# Substitutions in a minibinder against a FLYWCH-type protein

The target is a FLYWCH-type domain-containing protein from Ditrysia, and the sequence shown may be only part of the full protein. Its binding site spans β-strands, neighboring loops and a helical segment, with a mixture of aromatic and basic side chains.

Target sequence: MILLATYITLTRGTRLLLLNEYTYSKSGPIRAGGFRYSCSSVHKGCKAHVHVSRDDLILLAATEHNHEPTTYITLTRGTKLLLLNEYTYFKSGYVRAGGSRYSCSSVHKGCKAHLHISKEDVITLAVTEHCHPPSKYIRTKSGLYMKV

Starting minibinder, 65 residues: SEIEELIEEYRREIRQQFRGMREFFRRGYEEDGYYVDYENAMEHFRDKFLDIVEDFLRRLLEILQ

Here is the predicted structure of the unmutated complex.
């Protein structure tokens, strides 16, 4: 089965590979003439990675992660957030061209990170440089999340 | 004292949160053409203020035990 890589583009020109709700960053060339993409959480010990050909075909995918995927979470107070690569974002507005803007939960600290999400729940723009560490959340028995 | 340090940390966090909230709404619609979702943003900031209060109270009770 042939799988094409799907990417999201950061405003500084870097692309992240998106596969099954996880993101991967380019980490180097491979002998076969393509690139290795390591999970964005490699600095936290995640070993997941993907090899992609020059034609953007997925050659190998080692997808055992040690952390939660990108997803929407609901807090115990009822607020809904988007979780991407350990950071959370709240819906802060609407994009004139269509879709929604999600701003980092820590915007009060001056964080400029944000995402644009289409009506089909596709990330269309991602500014993911944060000026702070991620917050920690736990999933309660009800399935709702709580900051710790 | 430990309590005085905690109170000062709480004051700094409240000021930062309020300043950040004001700045967020002041900047409003400016680039790339988007509209602020005022209701949802206010709910978000309310939750952040509550996080600060609850953390302060929890840590204060730990000191007073």
């Amino acid at each position: 089965m042939i799988l094409l890589a799907t990417y999201i583009t950061l405003t500084r020109g870097t692309r992240l590979l998106l596969l099954n709700e996880y993101t991967y960053s380019k980490s180097g060339p491979i002998r076969a003439g393509g690139f290795r993409y390591s999970c964005s959480s490699v600095h936290k010990g995640c070993k997941a990675h993907v090899h992609v050909s020059r034609d953007d075909l997925i050659l190998l995918a080692a997808t055992e992660h040690n952390h939660e995927p990108t997803t929407y979470i609901t807090l115990t107070r009822g607020t809904k957030l988007l979780l991407l690569n350990e950071y959370t974002y709240f819906k802060s507005g609407y994009v004139r061209a269509g879709g929604s803007r999600y701003s980092c939960s820590s915007v009060h600290k001056g964080c400029k990170a944000h995402l644009h999400i289409s009506k089909e729940d596709v990330i269309t723009l991602a500014v993911t440089e944060h000026c702070h560490p991620p917050s920690k959340y736990i999933r309660t028995k009800s399935g709702l999340y709580m900051k710790v | 004292s430990e309590i005085e340090e905690l109170i000062e940390e709480y004051r700094r966090e409240i000021r930062q949160q309020f300043r950040g909230m004001r700045e967020f709404f002041r900047r409003g619609y400016e680039e790339d053409g988007y509209y602020v979702d005022y209701e949802n943003a206010m709910e978000h900031f309310r939750d952040k203020f509550l996080d600060i209060v609850e953390d302060f109270l929890r840590r204060l009770l730990e000191i007073l035990q």

All structures and binding outcomes here are computed predictions, and none comes from an experiment.

The binder meets the site with two helices and an intervening strand. Substitutions are always in the binder, and every residue numbered 75 or above belongs to the target. Each mutant is made from the working design, the best sequence so far, and replaces it only if predicted binding improves.

## 1. Gly33Tyr + Ala41Pro

Against the working design, Gly33Tyr + Ala41Pro is predicted to lose on binding. Tyr33 rests on target Arg101 but gives up the loop's backbone hydrogen bond to Arg96. Pro41 presses against target Phe90 and Ser92, while binder Asp37, Asn40 and Asp47 each lose a hydrogen bond. Proline may distort helix 2, although the two effects cannot be separated.

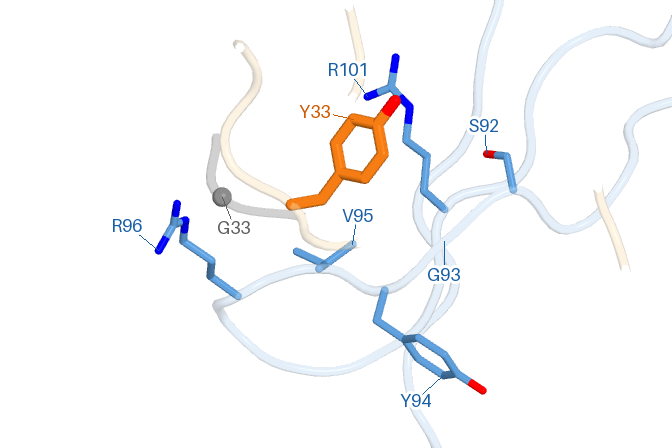
Gly33Tyr near target Arg96 and Arg101, with the old side chain gray, the new one orange and target residues blue. Only one of the repeated predictions is pictured each time, with dashes for its possible hydrogen bonds; the text follows the consensus of the predictions, so the two can differ.

## 2. Phe24His

If Phe24His is introduced, predicted binding is impaired. Phe24, in helix 1, lies against target Phe90, Ser92 and Val107. The mutant cannot be placed reliably on the target, but a smaller, more polar ring plausibly suits this largely nonpolar patch less well.

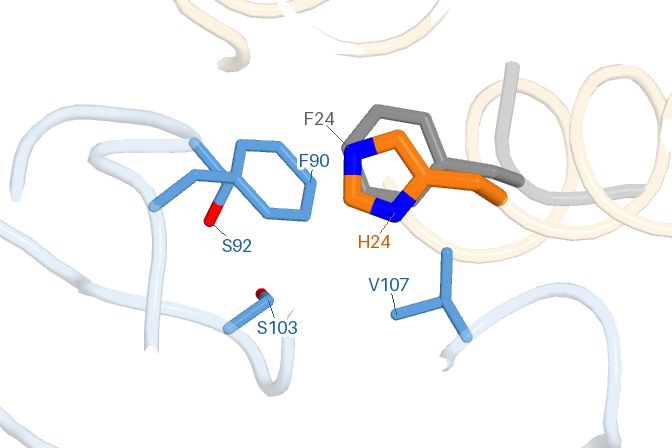
Phe24His beside target Phe90, Ser92 and Val107.

## 3. Asp51Pro

One would expect Asp51Pro to bind far more weakly than the working design. Asp51 forms a salt bridge from helix 2 to target Arg77. The mutant's bound position is uncertain, but proline removes the charge and, lacking an amide hydrogen, probably disrupts the helix.

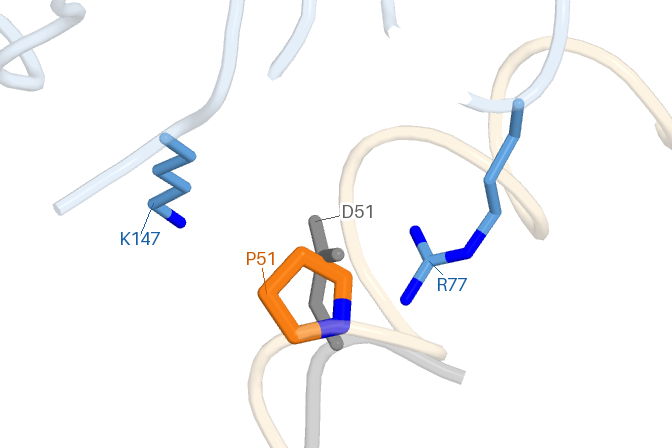
Asp51Pro, overlaid on the earlier design's pose, near target Arg77 and Lys147.

## 4. Gly33Trp

The predicted affinity of Gly33Trp comes out even with the working design. The backbone hydrogen bond to target Arg96 survives. The loop evidently has room for a large ring, which casts suspicion on the proline in mutant 1.

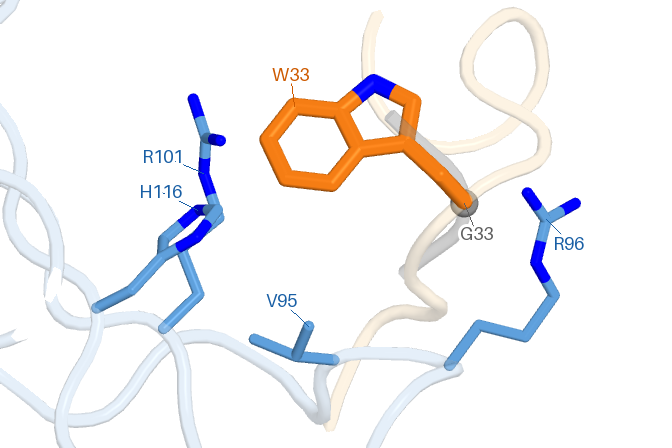
Gly33Trp with target Arg96, Arg101 and His116.

## 5. Tyr35Phe

Tyr35Phe likely ties with the working design on computed binding. Both residues pair their backbone with target Tyr94 and lean on Arg96, so the hydroxyl at this strand position appears dispensable.

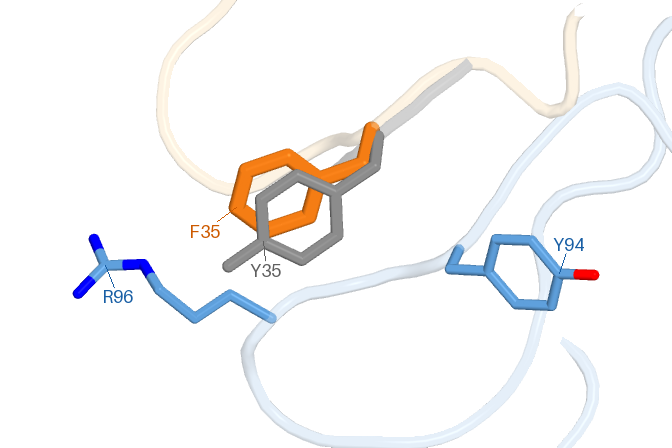
Tyr35Phe beside target Tyr94 and Arg96.

## 6. Gln17Leu

With Gln17Leu, the predicted verdict is a large improvement in binding. This helix 1 position contacts target His108 before and after, and binder Lys48 now touches that histidine too. Leucine probably offers the ring a better nonpolar surface, without the cost of stripping water from an amide. The mutant becomes the working design.

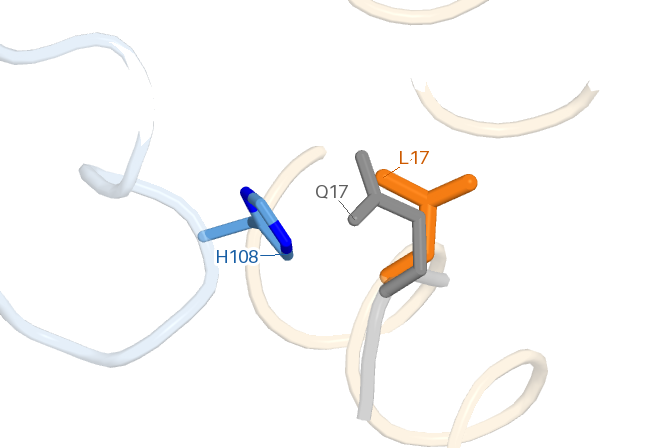
Gln17Leu beside target His108.

## 7. Phe24Gln + Tyr35Trp

One would expect Phe24Gln + Tyr35Trp to bind more weakly than the working design. Gln24 retains contact with target Val107 but leaves Phe90 and Ser92, and binder Glu31 loses its salt bridge to target Arg101. Trp35 adds packing against target Tyr94, as does binder Phe45 against Phe90. Given mutant 2, the missing Phe24 ring is a plausible cause, though tryptophan may contribute.

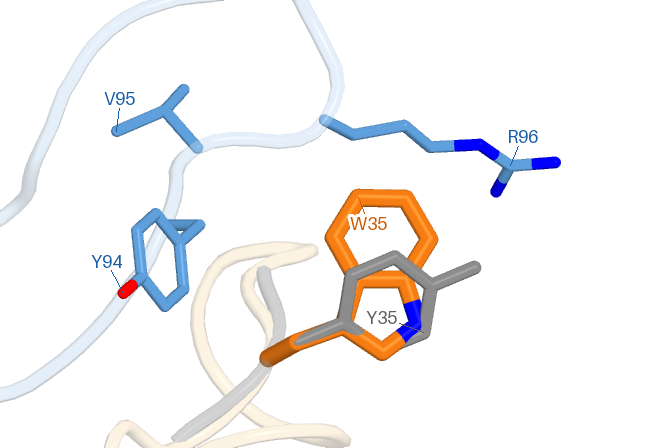
Tyr35Trp with target Tyr94, Val95 and Arg96.

## 8. Leu50Pro

The computed affinity of Leu50Pro comes out behind the working design. Either residue touches target Arg77, so the contacts do not explain the loss. Proline may instead strain helix 2.

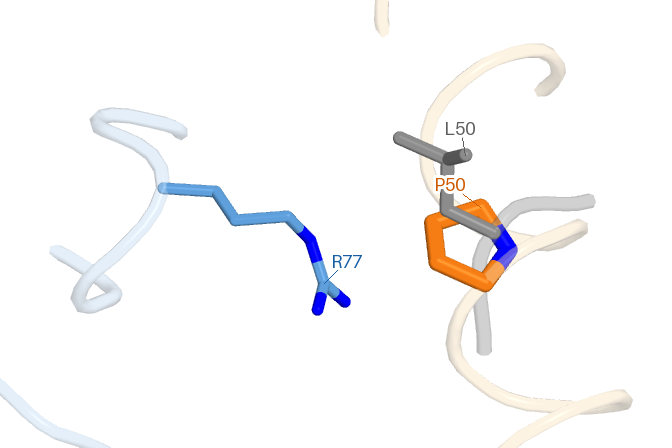
Leu50Pro beside target Arg77.

## 9. Glu43Ser

Against the working design, Glu43Ser is predicted to tie. Glu43, in helix 2, only grazes target Thr79, and serine makes no lasting contact. There seems to be little interaction here to lose.

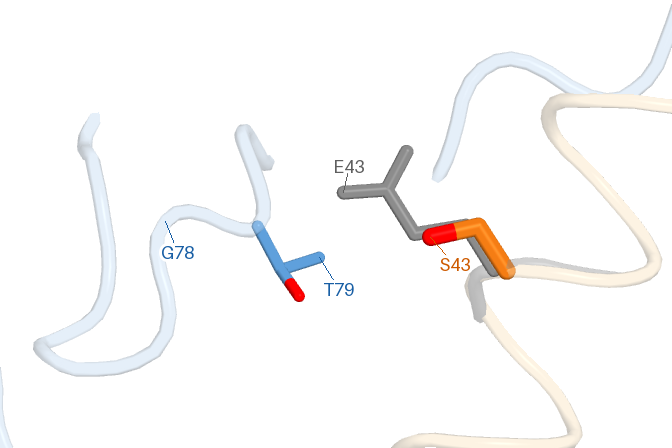
Glu43Ser near target Gly78 and Thr79.

## 10. Asp32Gln + Asp47Glu

Introducing Asp32Gln + Asp47Glu leaves predicted binding about unchanged. Loop position 32 loses a marginal contact with target Arg96. In helix 2, Glu47 keeps the packing and salt bridge with target Arg77, and trades a backbone hydrogen bond to that residue for a hydrogen bond to Thr79. Preserving the charge may make the longer side chain acceptable.

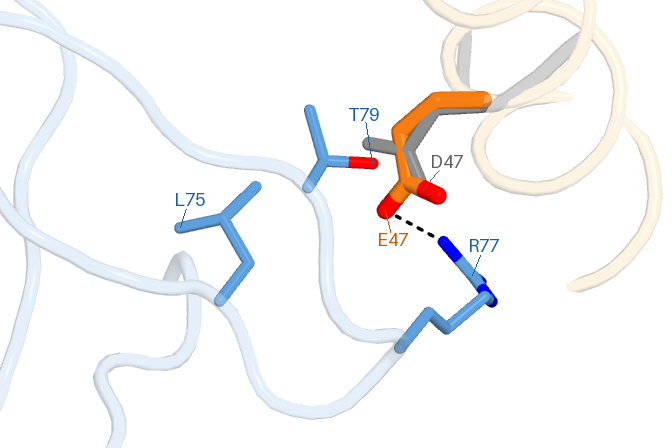
Asp47Glu with target Leu75, Arg77 and Thr79.

## 11. Phe24Arg

Phe24Arg is expected to bind more weakly than the working design. Packing against target Phe90, Ser92 and Val107 gives way to a positive charge near Arg101, which probably repels it. Binder Glu31 also loses its salt bridge to Arg101, and Phe45 its contact with Val107.

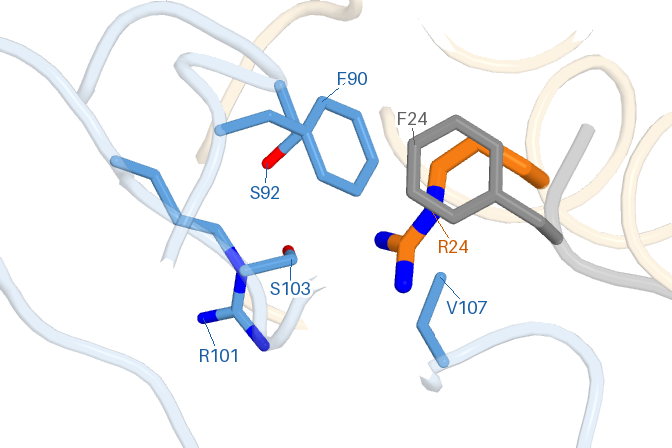
Phe24Arg among target Phe90, Ser92, Arg101 and Val107.

## 12. Gly33Glu

The predicted affinity of Gly33Glu comes out ahead of the working design. The backbone hydrogen bond to target Arg96 persists, and binder Asp32 gains a backbone hydrogen bond to the same arginine, although the Glu31 salt bridge to Arg101 is lost. Glutamate may settle the loop and complement the basic surroundings without forming a salt bridge itself. It joins Leu17 in the working design.

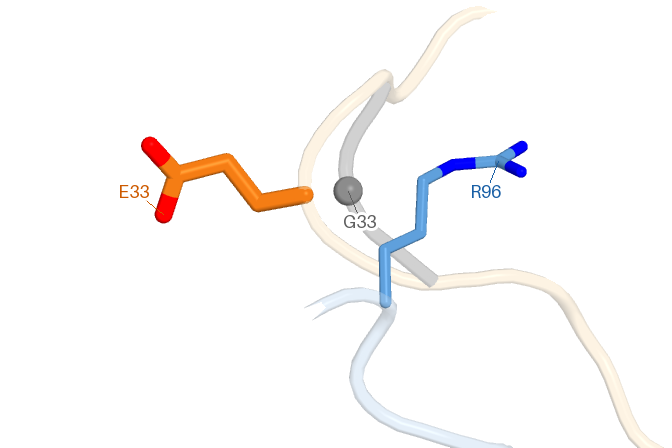
Gly33Glu beside target Arg96.

## 13. Val36Lys

Val36Lys likely loses to the working design on modelled binding. Both residues merely brush target Ser92 and Gly93, so the contacts offer no explanation. Valine's β-branched shape may stabilize the binder's strand better than lysine does.

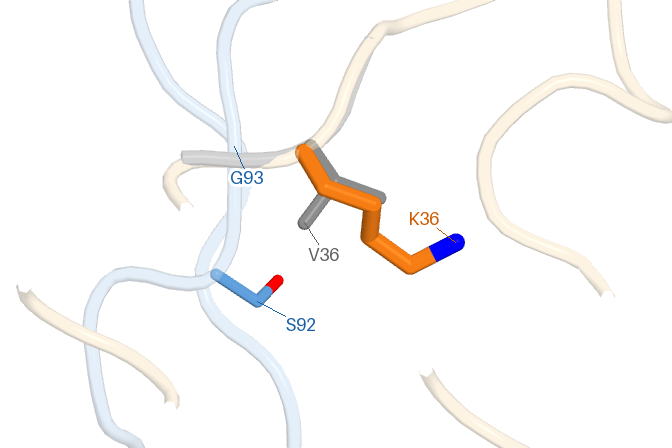
Val36Lys near target Ser92 and Gly93.

## 14. Ala41Ser

If Ala41Ser is introduced, the prediction is essentially no change in binding. A faint contact with target Phe90 is replaced by a hydrogen bond to the Ser92 backbone. The new bond may only repay the cost of taking the hydroxyl out of water.

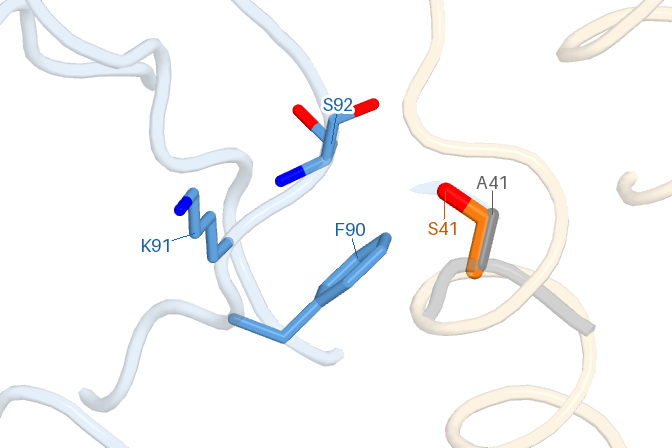
Ala41Ser with target Phe90, Lys91 and Ser92.

## 15. Glu33Asp + Phe45Tyr

One would expect Glu33Asp + Phe45Tyr to bind less tightly than the working design. Asp33 preserves the backbone bond to target Arg96. In helix 2, Phe45 sits against target Val107, whereas Tyr45 only skims Val107 and His108. The hydroxyl may displace the ring, but the shorter acid at position 33 could also matter.

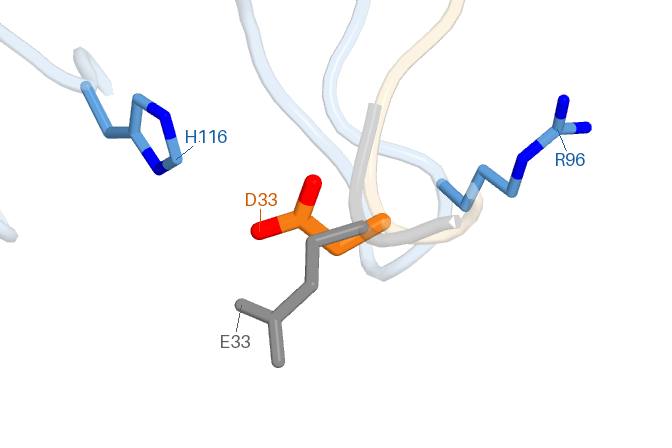
Glu33Asp near target Arg96 and His116.

## 16. Tyr35Met + Glu54Gln

The computed affinity of Tyr35Met + Glu54Gln comes out level with the working design. Met35 stops packing against target Tyr94 but retains their backbone pairing and its contact with Arg96. In helix 2, Gln54 replaces a salt bridge to target Arg77 with a hydrogen bond. Neither the ring nor this charge appears essential, unless opposing effects cancel.

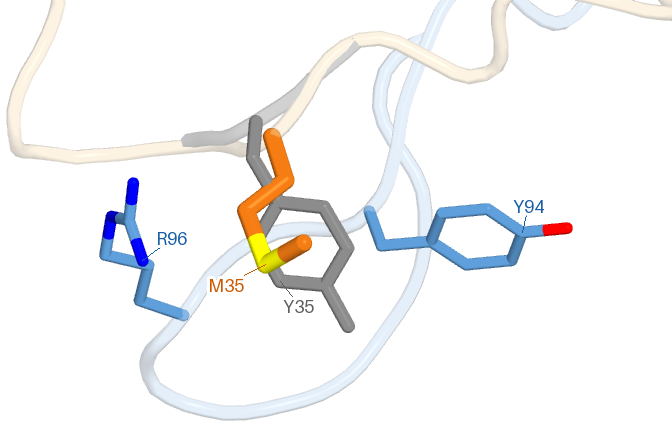
Tyr35Met beside target Tyr94 and Arg96.

## 17. Gly20Tyr

Against the working design, Gly20Tyr is predicted to lose heavily. Gly20, in helix 1, scarcely reaches target His108, while tyrosine contacts His108, Lys109 and Gly110. However, binder Gln16 parts from Lys109, and Phe24 from Val107. The ring probably wedges the helix away from the target.

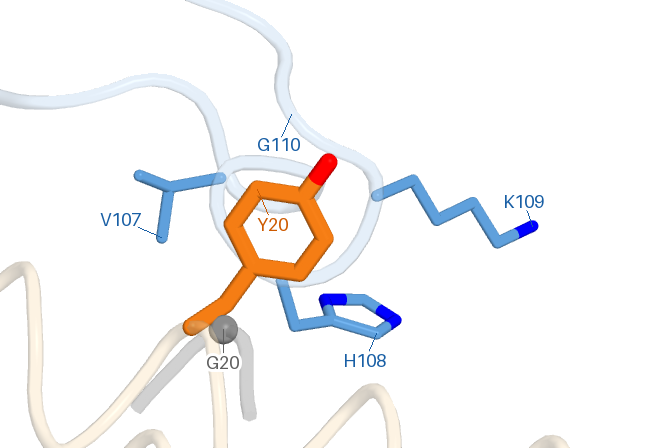
Gly20Tyr with target Val107, His108, Lys109 and Gly110.

## 18. Glu43Arg + Lys48Val

With Glu43Arg + Lys48Val, predicted binding improves. In helix 2, Val48 keeps contact with target His108, gives up Ser105 and removes a positive charge near Lys147. Arg43 just reaches target Thr79, while binder Asp47 loses its salt bridge and backbone hydrogen bond to Arg77. Relief of repulsion is a plausible explanation, but neither substitution is tested alone. Both enter the working design.

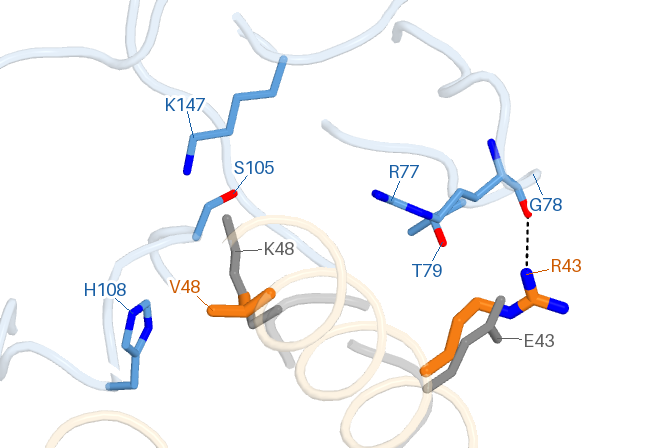
Glu43Arg + Lys48Val near target Arg77, Thr79, His108 and Lys147.

## 19. Val48Phe

Val48Phe is expected to bind more weakly than the working design. Contact with target His108 remains, and binder Asp51 even gains a salt bridge to Lys147, so the contacts do not account for the loss. The larger ring may fit less comfortably, and valine stays.

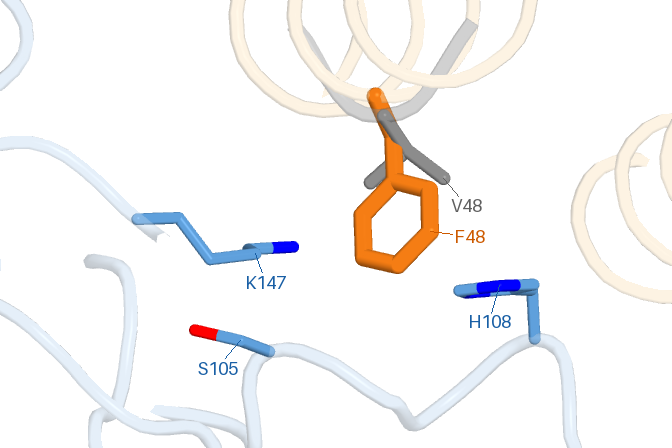
Val48Phe with target Ser105, His108 and Lys147.

## The final design and what the target wants

The best design overall carries Gln17Leu + Gly33Glu + Glu43Arg + Lys48Val. It is predicted to bind far better than the starting minibinder, and its interface is modelled with confidence.

Final sequence: SEIEELIEEYRREIRQLFRGMREFFRRGYEEDEYYVDYENAMRHFRDVFLDIVEDFLRRLLEILQ

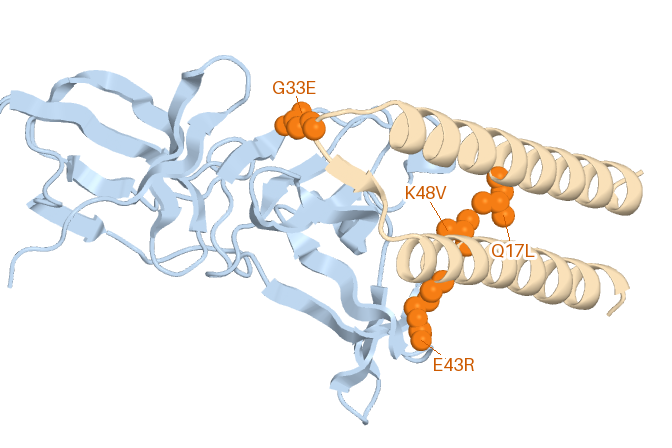
The final complex, with the target pale blue, the binder pale orange and the substituted side chains as orange spheres.

The predictions favor nonpolar side chains against target Phe90, Val107 and His108. Leu17 gives the clearest gain, and every mutant lacking Phe24 fares worse. Phe45 and a compact, uncharged Val48 complete this surface, while Gly20 appears to allow a close approach.

Along the target's strand, the favored arrangement pairs the backbones of binder residues 33, 35 and 37 with Arg96, Tyr94 and Ser92. Glutamate does best among the residues tried at 33, valine is preferred to lysine at 36, and position 35 accepts tyrosine, phenylalanine or apparently methionine. Helix 2 adds hydrogen bonds through Asn40 and His44, neither of which is varied, and presents Asp51 and Glu54 to target Arg77, although the charge at 54 seems optional.

The predictions disfavor proline in helix 2, bulky rings at 20 and 48, and polar or positively charged residues at 24. They favor preserving the existing close fit over adding contacts that disturb it.